Student: The site that interests me centres on a greasy valine in a helix, with charged residues close by. The target is thiamine-phosphate synthase from Actinomycetota.

Its sequence is: MINKLSDLYVITTEISELNRAHTDVAEAALKGGAKIIQYREKNKSAEDIVKQAKQIKILCREYGAIFIVNDHPELAKEVDADGLHLGQNDQDIVKARIMFPEKIIGLSATNLAEAIQAQSLGANYIGAGPIFETPTKTDAAPPFGLEVLSQIAKAVSVPIVAIGGINMSNAAATLAAGADALAVISAIANEKDMVRAAQQFSGVTDESVAAS

The starting design, a 94-residue minibinder, is: MEEYDFAARLEGNKIIFSDGEEVDLKDYKLLQFIAVGDKKLSEEEIEEAVSKVPPEVEEGKEELREALKKYKRVIFINLINPETGEVTYKVAGA

Structure prediction before any mutation:
Amino acid sequence: MINKLSDLYVITTEISELNRAHTDVAEAALKGGAKIIQYREKNKSAEDIVKQAKQIKILCREYGAIFIVNDHPELAKEVDADGLHLGQNDQDIVKARIMFPEKIIGLSATNLAEAIQAQSLGANYIGAGPIFETPTKTDAAPPFGLEVLSQIAKAVSVPIVAIGGINMSNAAATLAAGADALAVISAIANEKDMVRAAQQFSGVTDESVAAS
Amino acid sequence: MEEYDFAARLEGNKIIFSDGEEVDLKDYKLLQFIAVGDKKLSEEEIEEAVSKVPPEVEEGKEELREALKKYKRVIFINLINPETGEVTYKVAGA
């Protein structure tokens, strides 16, 4: 039986102009109460990717957080990640499930039909988004808003991680619409005080759990 | 790949099951995938998994139940041929 994911999900990034590496973002997020860290990197050498992923895995273990690797099953195996996040490509899903029958597999969904399909394909959680407009991912599907998120929440029983354009002004409404976790990147990575930014999100998610 | 020889393995677009049968993902679209690895399920967990088998492949329920009782590593896959609409399934265990 797959356990429900926790409430603050942080996707790491590198912010060169602020001299912030993936590990800086991960550590600040964890200090601020993040329960899940995803490592997502497409443009570094294989050696650098393995090194960074191992460092973040160690940080996640120290804080008791879940470590997810994006779109890289061999890396996930090499560093013994807790799970893998994928898009909905049949061949990739089959490969991941055969490699990792008991690890966490998250699948992206950009609409209600894809969310229902992700559950049928055995997703342990659904990354539902983009919820709101976001400049972070220029090739993203159109945002679908809170009403469609609510429809997804009613249609599926696996945990929903809401992603795309989430910030402090819409975080509470997103949880109220039925998200089980909030995924953020820039809302923490671009902040002057990353730990405080993460604490603010964790505070909202903690209040949501207590009210339910 | 030895670490992928579980109840099935993937070679290119082909899923090759432990019983030697094959499915080519060029011909089929994946509708559903249930995988259980390296654990023995309780009776309640088995019935929960079996309840996920849709009516179009109802006969797969008993096959999945028997595999989950017998094997620690079980795969159930539900597929559709997008050109014919044929829905089929496969259960494999190891």

How does it sit against that valine?

Tutor: Binder Ile15 and Phe33 both rest on it, at target Val94. Every structure and outcome here is a computed prediction, with no laboratory measurement behind it.

Student: The first candidate changes binder phenylalanine 6 to tryptophan, leucine 10 to valine and lysine 39 to leucine. How does it do?

Tutor: It ranks lower than the start. Trp6 keeps the loop's contact with target Pro101 and adds Ile98, while Val10, on the first strand, touches Val94 as well as Lys95. Position 39 stays clear of the target. The added contacts don't explain the loss.

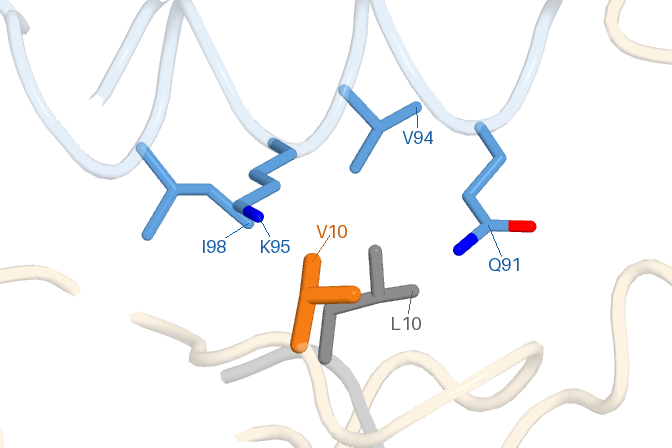
Binder leucine 10 to valine near target Val94, Lys95 and Ile98, with the old side chain gray, the new one orange and target residues blue. Each close-up shows one of several predicted models, with close polar atoms joined by dashes; a bond that most other predictions lack is treated as absent in the text.

Student: What about leucine 10 to arginine, with glutamate 48 to glutamine?

Tutor: That is a large predicted loss, and the binder has no reliable placement. Leu10 lies against target Lys95, so arginine may bring like charges together. Helix residue Glu48 makes no lasting target contact, though its mutation could still contribute.

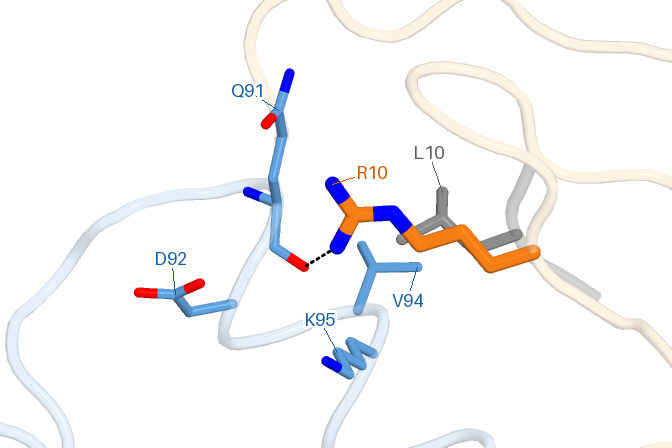
Binder leucine 10 to arginine, with target Gln91, Asp92, Val94 and Lys95.

Student: And tyrosine 4 to phenylalanine, leucine 10 to phenylalanine and isoleucine 77 to leucine?

Tutor: Predicted affinity falls. Phe10 spreads across target Gln91, Val94 and Lys95, position 4 loses its faint touch on Ile98, and binder position 77 stays off the interface. A rigid ring may fit poorly at position 10, but the contacts show no clear cause.

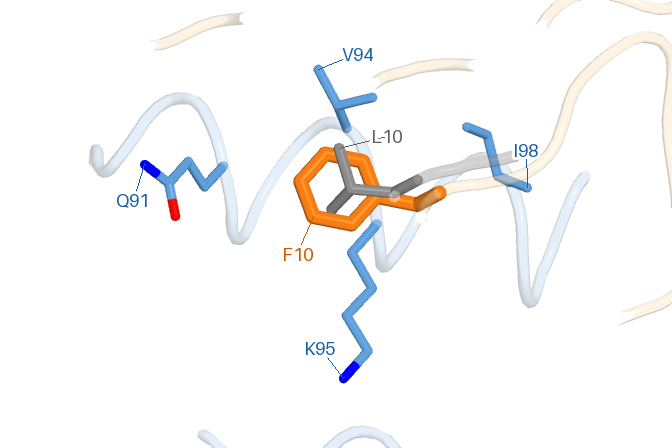
Binder leucine 10 to phenylalanine, with target Gln91, Val94, Lys95 and Ile98.

Student: Suppose arginine 9 goes to tryptophan and lysine 29 to methionine.

Tutor: The pair is predicted to be harmful, and the docking becomes uncertain. Binder Arg9 only grazes target Ile98, but Lys29, on the fourth strand, forms a salt bridge with Asp90. Uncharged methionine cannot replace that, which may account for the loss.

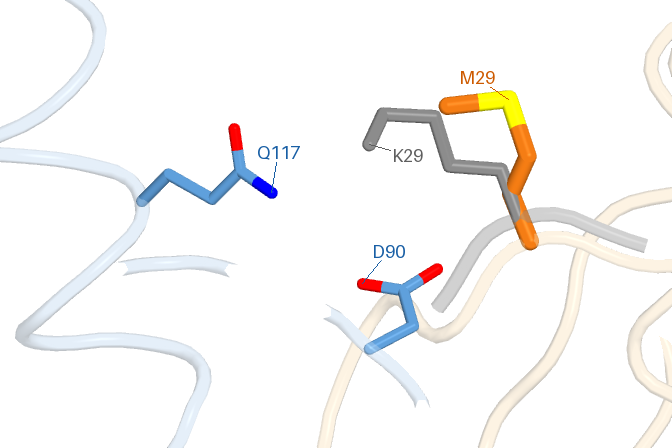
Binder lysine 29 to methionine, with target Asp90 and Gln117.

Student: How about asparagine 13 to aspartate, phenylalanine 33 to tryptophan and glutamate 48 to leucine?

Tutor: This candidate ranks far lower, with no trustworthy pose. Binder Phe33, also on the fourth strand, nestles among target Val94, Arg97 and Leu121 while its backbone hydrogen-bonds to that of Ser120. Tryptophan may be too bulky there. Asn13 merely brushes Gln91, and Glu48 is off the interface.

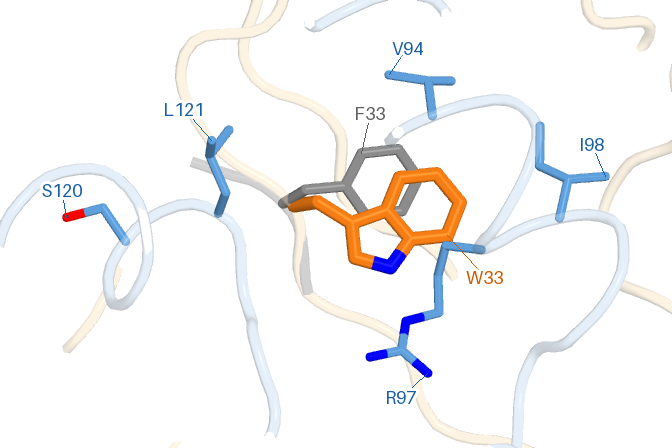
Binder phenylalanine 33 to tryptophan, with target Val94, Arg97, Ile98, Ser120 and Leu121.

Student: What if leucine 30 to tryptophan accompanies phenylalanine 33 to tryptophan?

Tutor: Predicted affinity drops steeply, and no dependable complex emerges. Binder Leu30 lies against target Asp90 and Leu121, with a backbone hydrogen bond to Asp90. Two large rings could crowd this strand away from the target, although neither is tested alone.

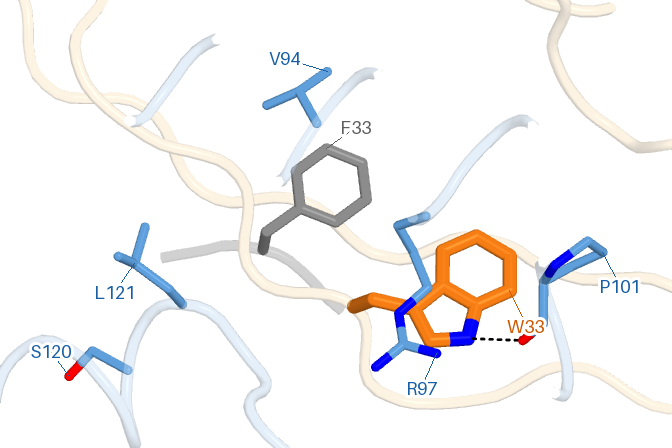
Binder phenylalanine 33 to tryptophan, with target Val94, Arg97, Pro101, Ser120 and Leu121.

Student: Next comes leucine 25 to lysine, glutamate 56 to glutamine and proline 82 to lysine.

Tutor: They are predicted to weaken binding greatly, leaving the pose unresolved. Of these loop residues, only Leu25 steadily touches the target, at Gln91. Lysine there may put a charge where a nonpolar side chain fits, while losing Pro82 could loosen the binder itself.

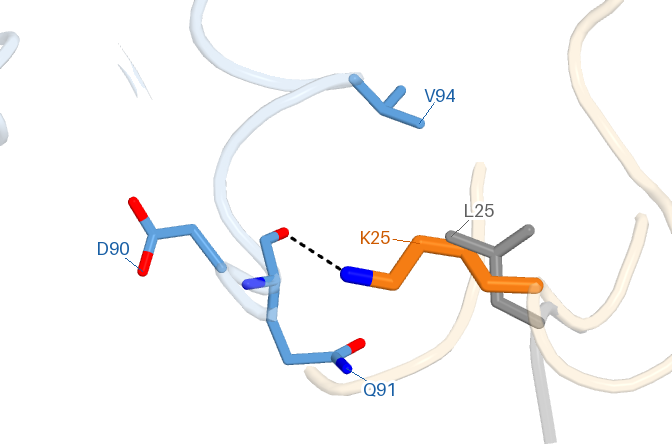
Binder leucine 25 to lysine, with target Asp90, Gln91 and Val94.

Student: What happens with lysine 29 to proline, valine 36 to alanine and lysine 39 to arginine?

Tutor: The predicted loss is large, and the binder's position is unclear. Proline gives up the salt bridge to target Asp90 and, lacking a backbone amide hydrogen, may distort the strand. Val36 only skims target Pro101 and Glu102, and Lys39 has no regular partner.

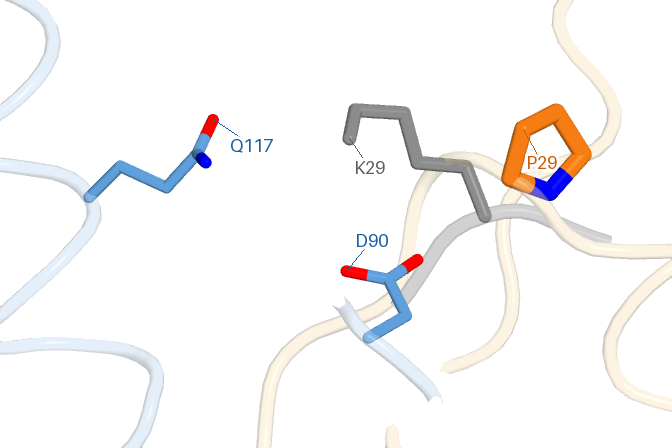
Binder lysine 29 to proline, laid onto the earlier design's pose, with target Asp90 and Gln117.

Student: And glutamate 3 to isoleucine with isoleucine 15 to glycine?

Tutor: That ranks much lower, without a credible docking. Isoleucine cannot keep Glu3's salt bridge to target Lys77. Glycine removes the side chain covering Val94 and may destabilize the binder's second strand. Either could be responsible.

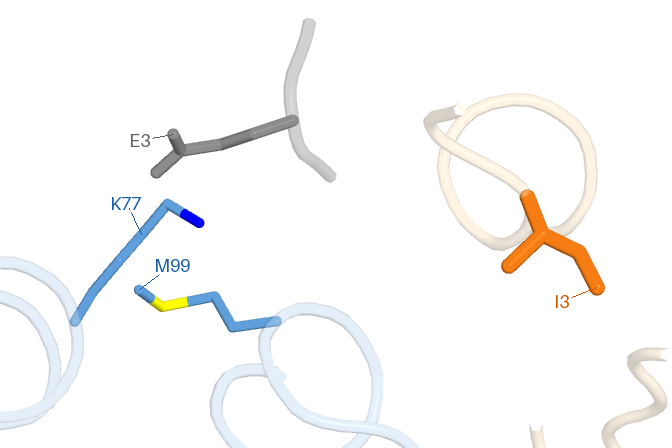
Binder glutamate 3 to isoleucine, laid onto the earlier design's pose, with target Lys77 and Met99.

Student: How do asparagine 13 to aspartate, phenylalanine 33 to leucine and lysine 72 to proline fare?

Tutor: They bring a large predicted gain, and this becomes the working design. Leu33 keeps phenylalanine's contacts with target Val94, Arg97 and Leu121, along with the backbone bond to Ser120. Asp13 now hydrogen-bonds to Gln91, and Pro72 is away from the interface. Binder Phe6 also gains contact with Ile98, and Ala35 with Arg97. Perhaps the smaller leucine lets the surfaces settle together, but the credit belongs to the set.

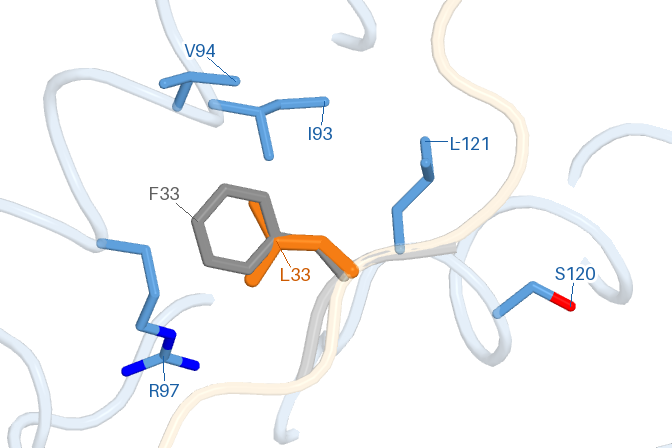
Binder phenylalanine 33 to leucine, with target Ile93, Val94, Arg97, Ser120 and Leu121.

Student: From there, what about leucine 25 to proline and lysine 29 to leucine?

Tutor: Predicted affinity falls sharply against the working design, and the pose is no longer reliable. Proline may reshape the loop that meets target Gln91, and leucine cannot pair with the charge of Asp90.

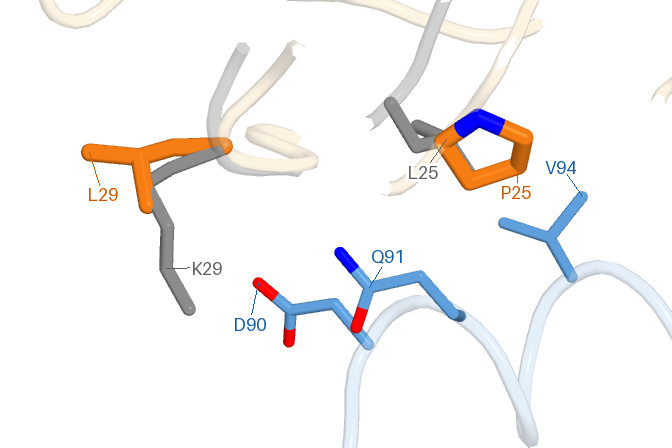
Binder leucine 25 to proline and lysine 29 to leucine, with target Asp90, Gln91 and Val94.

Student: And leucine 10 to methionine, with lysine 26 to serine?

Tutor: These are predicted to strengthen binding, so both enter the working design. Met10 reaches target Val94 and Ile98 as well as Lys95. Its flexible, uncharged chain may follow the helix better than the other residues tried there. Ser26 lightly touches Gln91, and binder Leu30 picks up Val94. Asp13 loses its hydrogen bond to Gln91, so that bond seems dispensable.

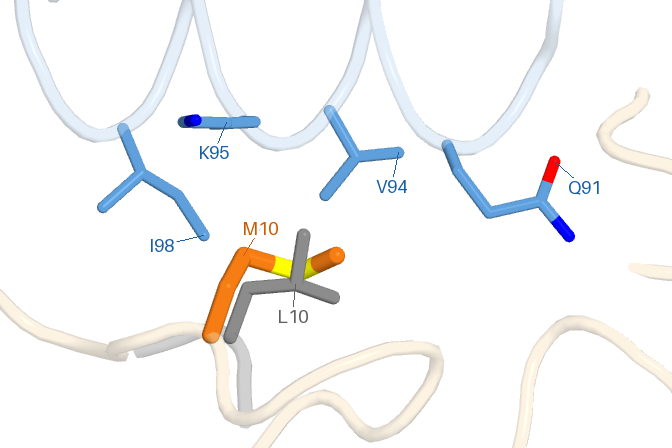
Binder leucine 10 to methionine, with target Gln91, Val94, Lys95 and Ile98.

Student: What of alanine 8 to isoleucine, leucine 33 to methionine and glycine 37 to isoleucine?

Tutor: The combination is predicted to be very harmful. Ile8 still meets target Ile98, Met33 adds Ile93 to leucine's contacts, and the binder's first few residues gain contacts too. Ile37, however, rests on Pro101 and Glu102 in place of glycine's backbone hydrogen bond to Glu102. That lost bond or the added bulk may outweigh the extra packing.

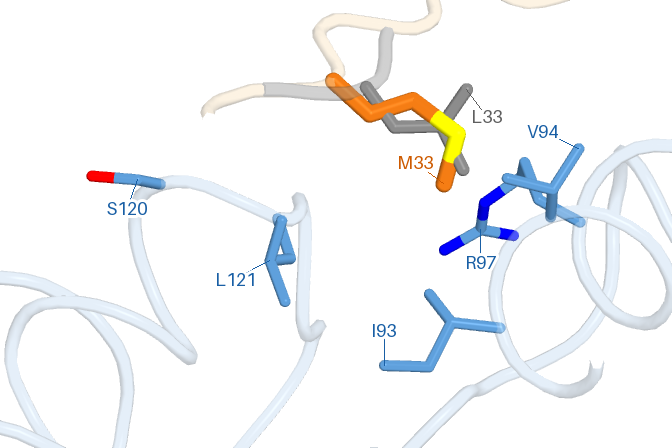
Binder leucine 33 to methionine, with target Ile93, Val94, Arg97, Ser120 and Leu121.

Student: Suppose leucine 30 goes to methionine, leucine 33 to glutamate and alanine 35 to valine.

Tutor: It ranks far lower, with no convincing placement. Although target Arg97 is nearby, Glu33 would push a charge against nonpolar Val94 and Leu121, which is probably costly. Met30 could also disturb packing on those residues, and Val35 could crowd Arg97.

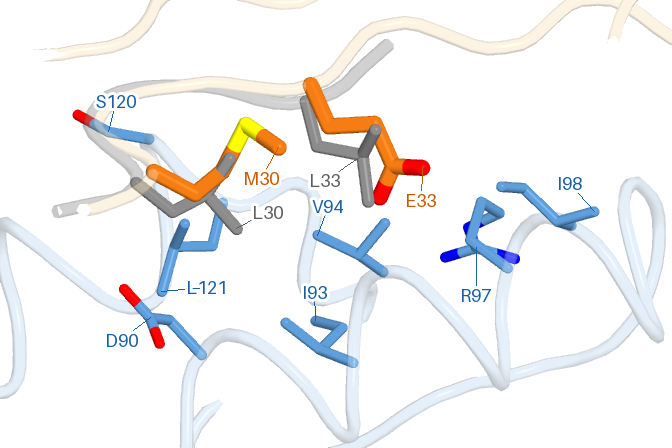
Binder leucine 33 to glutamate and leucine 30 to methionine, with target Asp90, Val94, Arg97 and Leu121.

Student: What about aspartate 38 to asparagine and proline 54 to leucine?

Tutor: They are predicted to be harmless but bring no clear gain, so the working design stays. In its loop, Asn38 gains a hydrogen bond to target Glu102, while Gly37 loses its own and Asp13 slips off Gln91. These may cancel out. Position 54 stays away from the target.

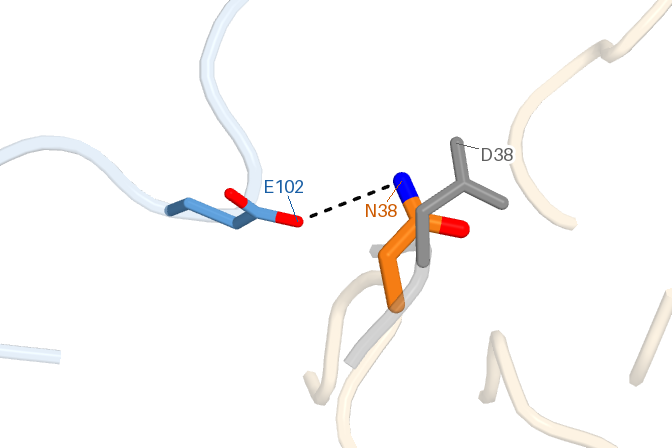
Binder aspartate 38 to asparagine, with target Glu102.

Student: Which design is best overall?

Tutor: The one carrying Met10, Asp13, Ser26, Leu33 and Pro72. It ranks far higher than the start and has a confidently predicted interface.

Its sequence is: MEEYDFAARMEGDKIIFSDGEEVDLSDYKLLQLIAVGDKKLSEEEIEEAVSKVPPEVEEGKEELREALKKYPRVIFINLINPETGEVTYKVAGA

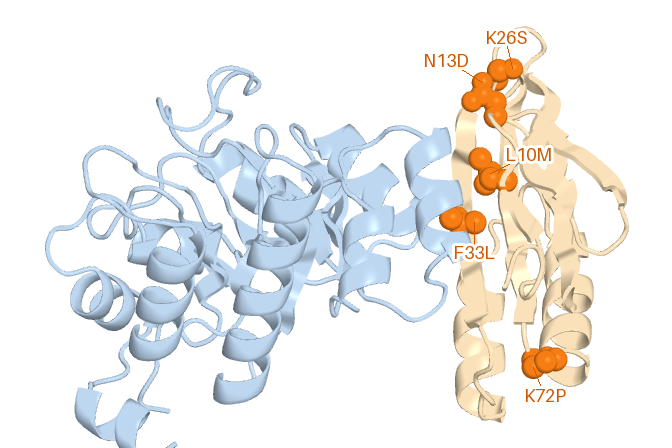
The whole final complex, with the target pale blue, the binder pale orange and side chains that differ from the start as orange spheres.

Student: So what does this target want from a binder?

Tutor: The predictions favor moderately sized nonpolar side chains over target Val94, Ile98 and Leu121. Binder Met10, Ile15, Leu25, Leu30 and Leu33 surround Val94, while Phe6, Ala8 and Ile75 cover Ile98. Backbone hydrogen bonds from positions 30, 33 and 37 hold the fourth strand to target Asp90, Ser120 and Glu102, and binder Lys39 pairs with Glu102. Small residues seem to suit positions 35 and 37. Lys29 looks worth keeping, since every candidate replacing it ranks lower, though its salt bridge is not among the final contacts.

The predictions disfavor tryptophan at 30 or 33, charge at 10, 25 or 33, proline at 25 or 29, and glycine at 15. Each of those comes bundled with other mutations, so these preferences are inferences, and extra contacts alone do not guarantee a predicted gain.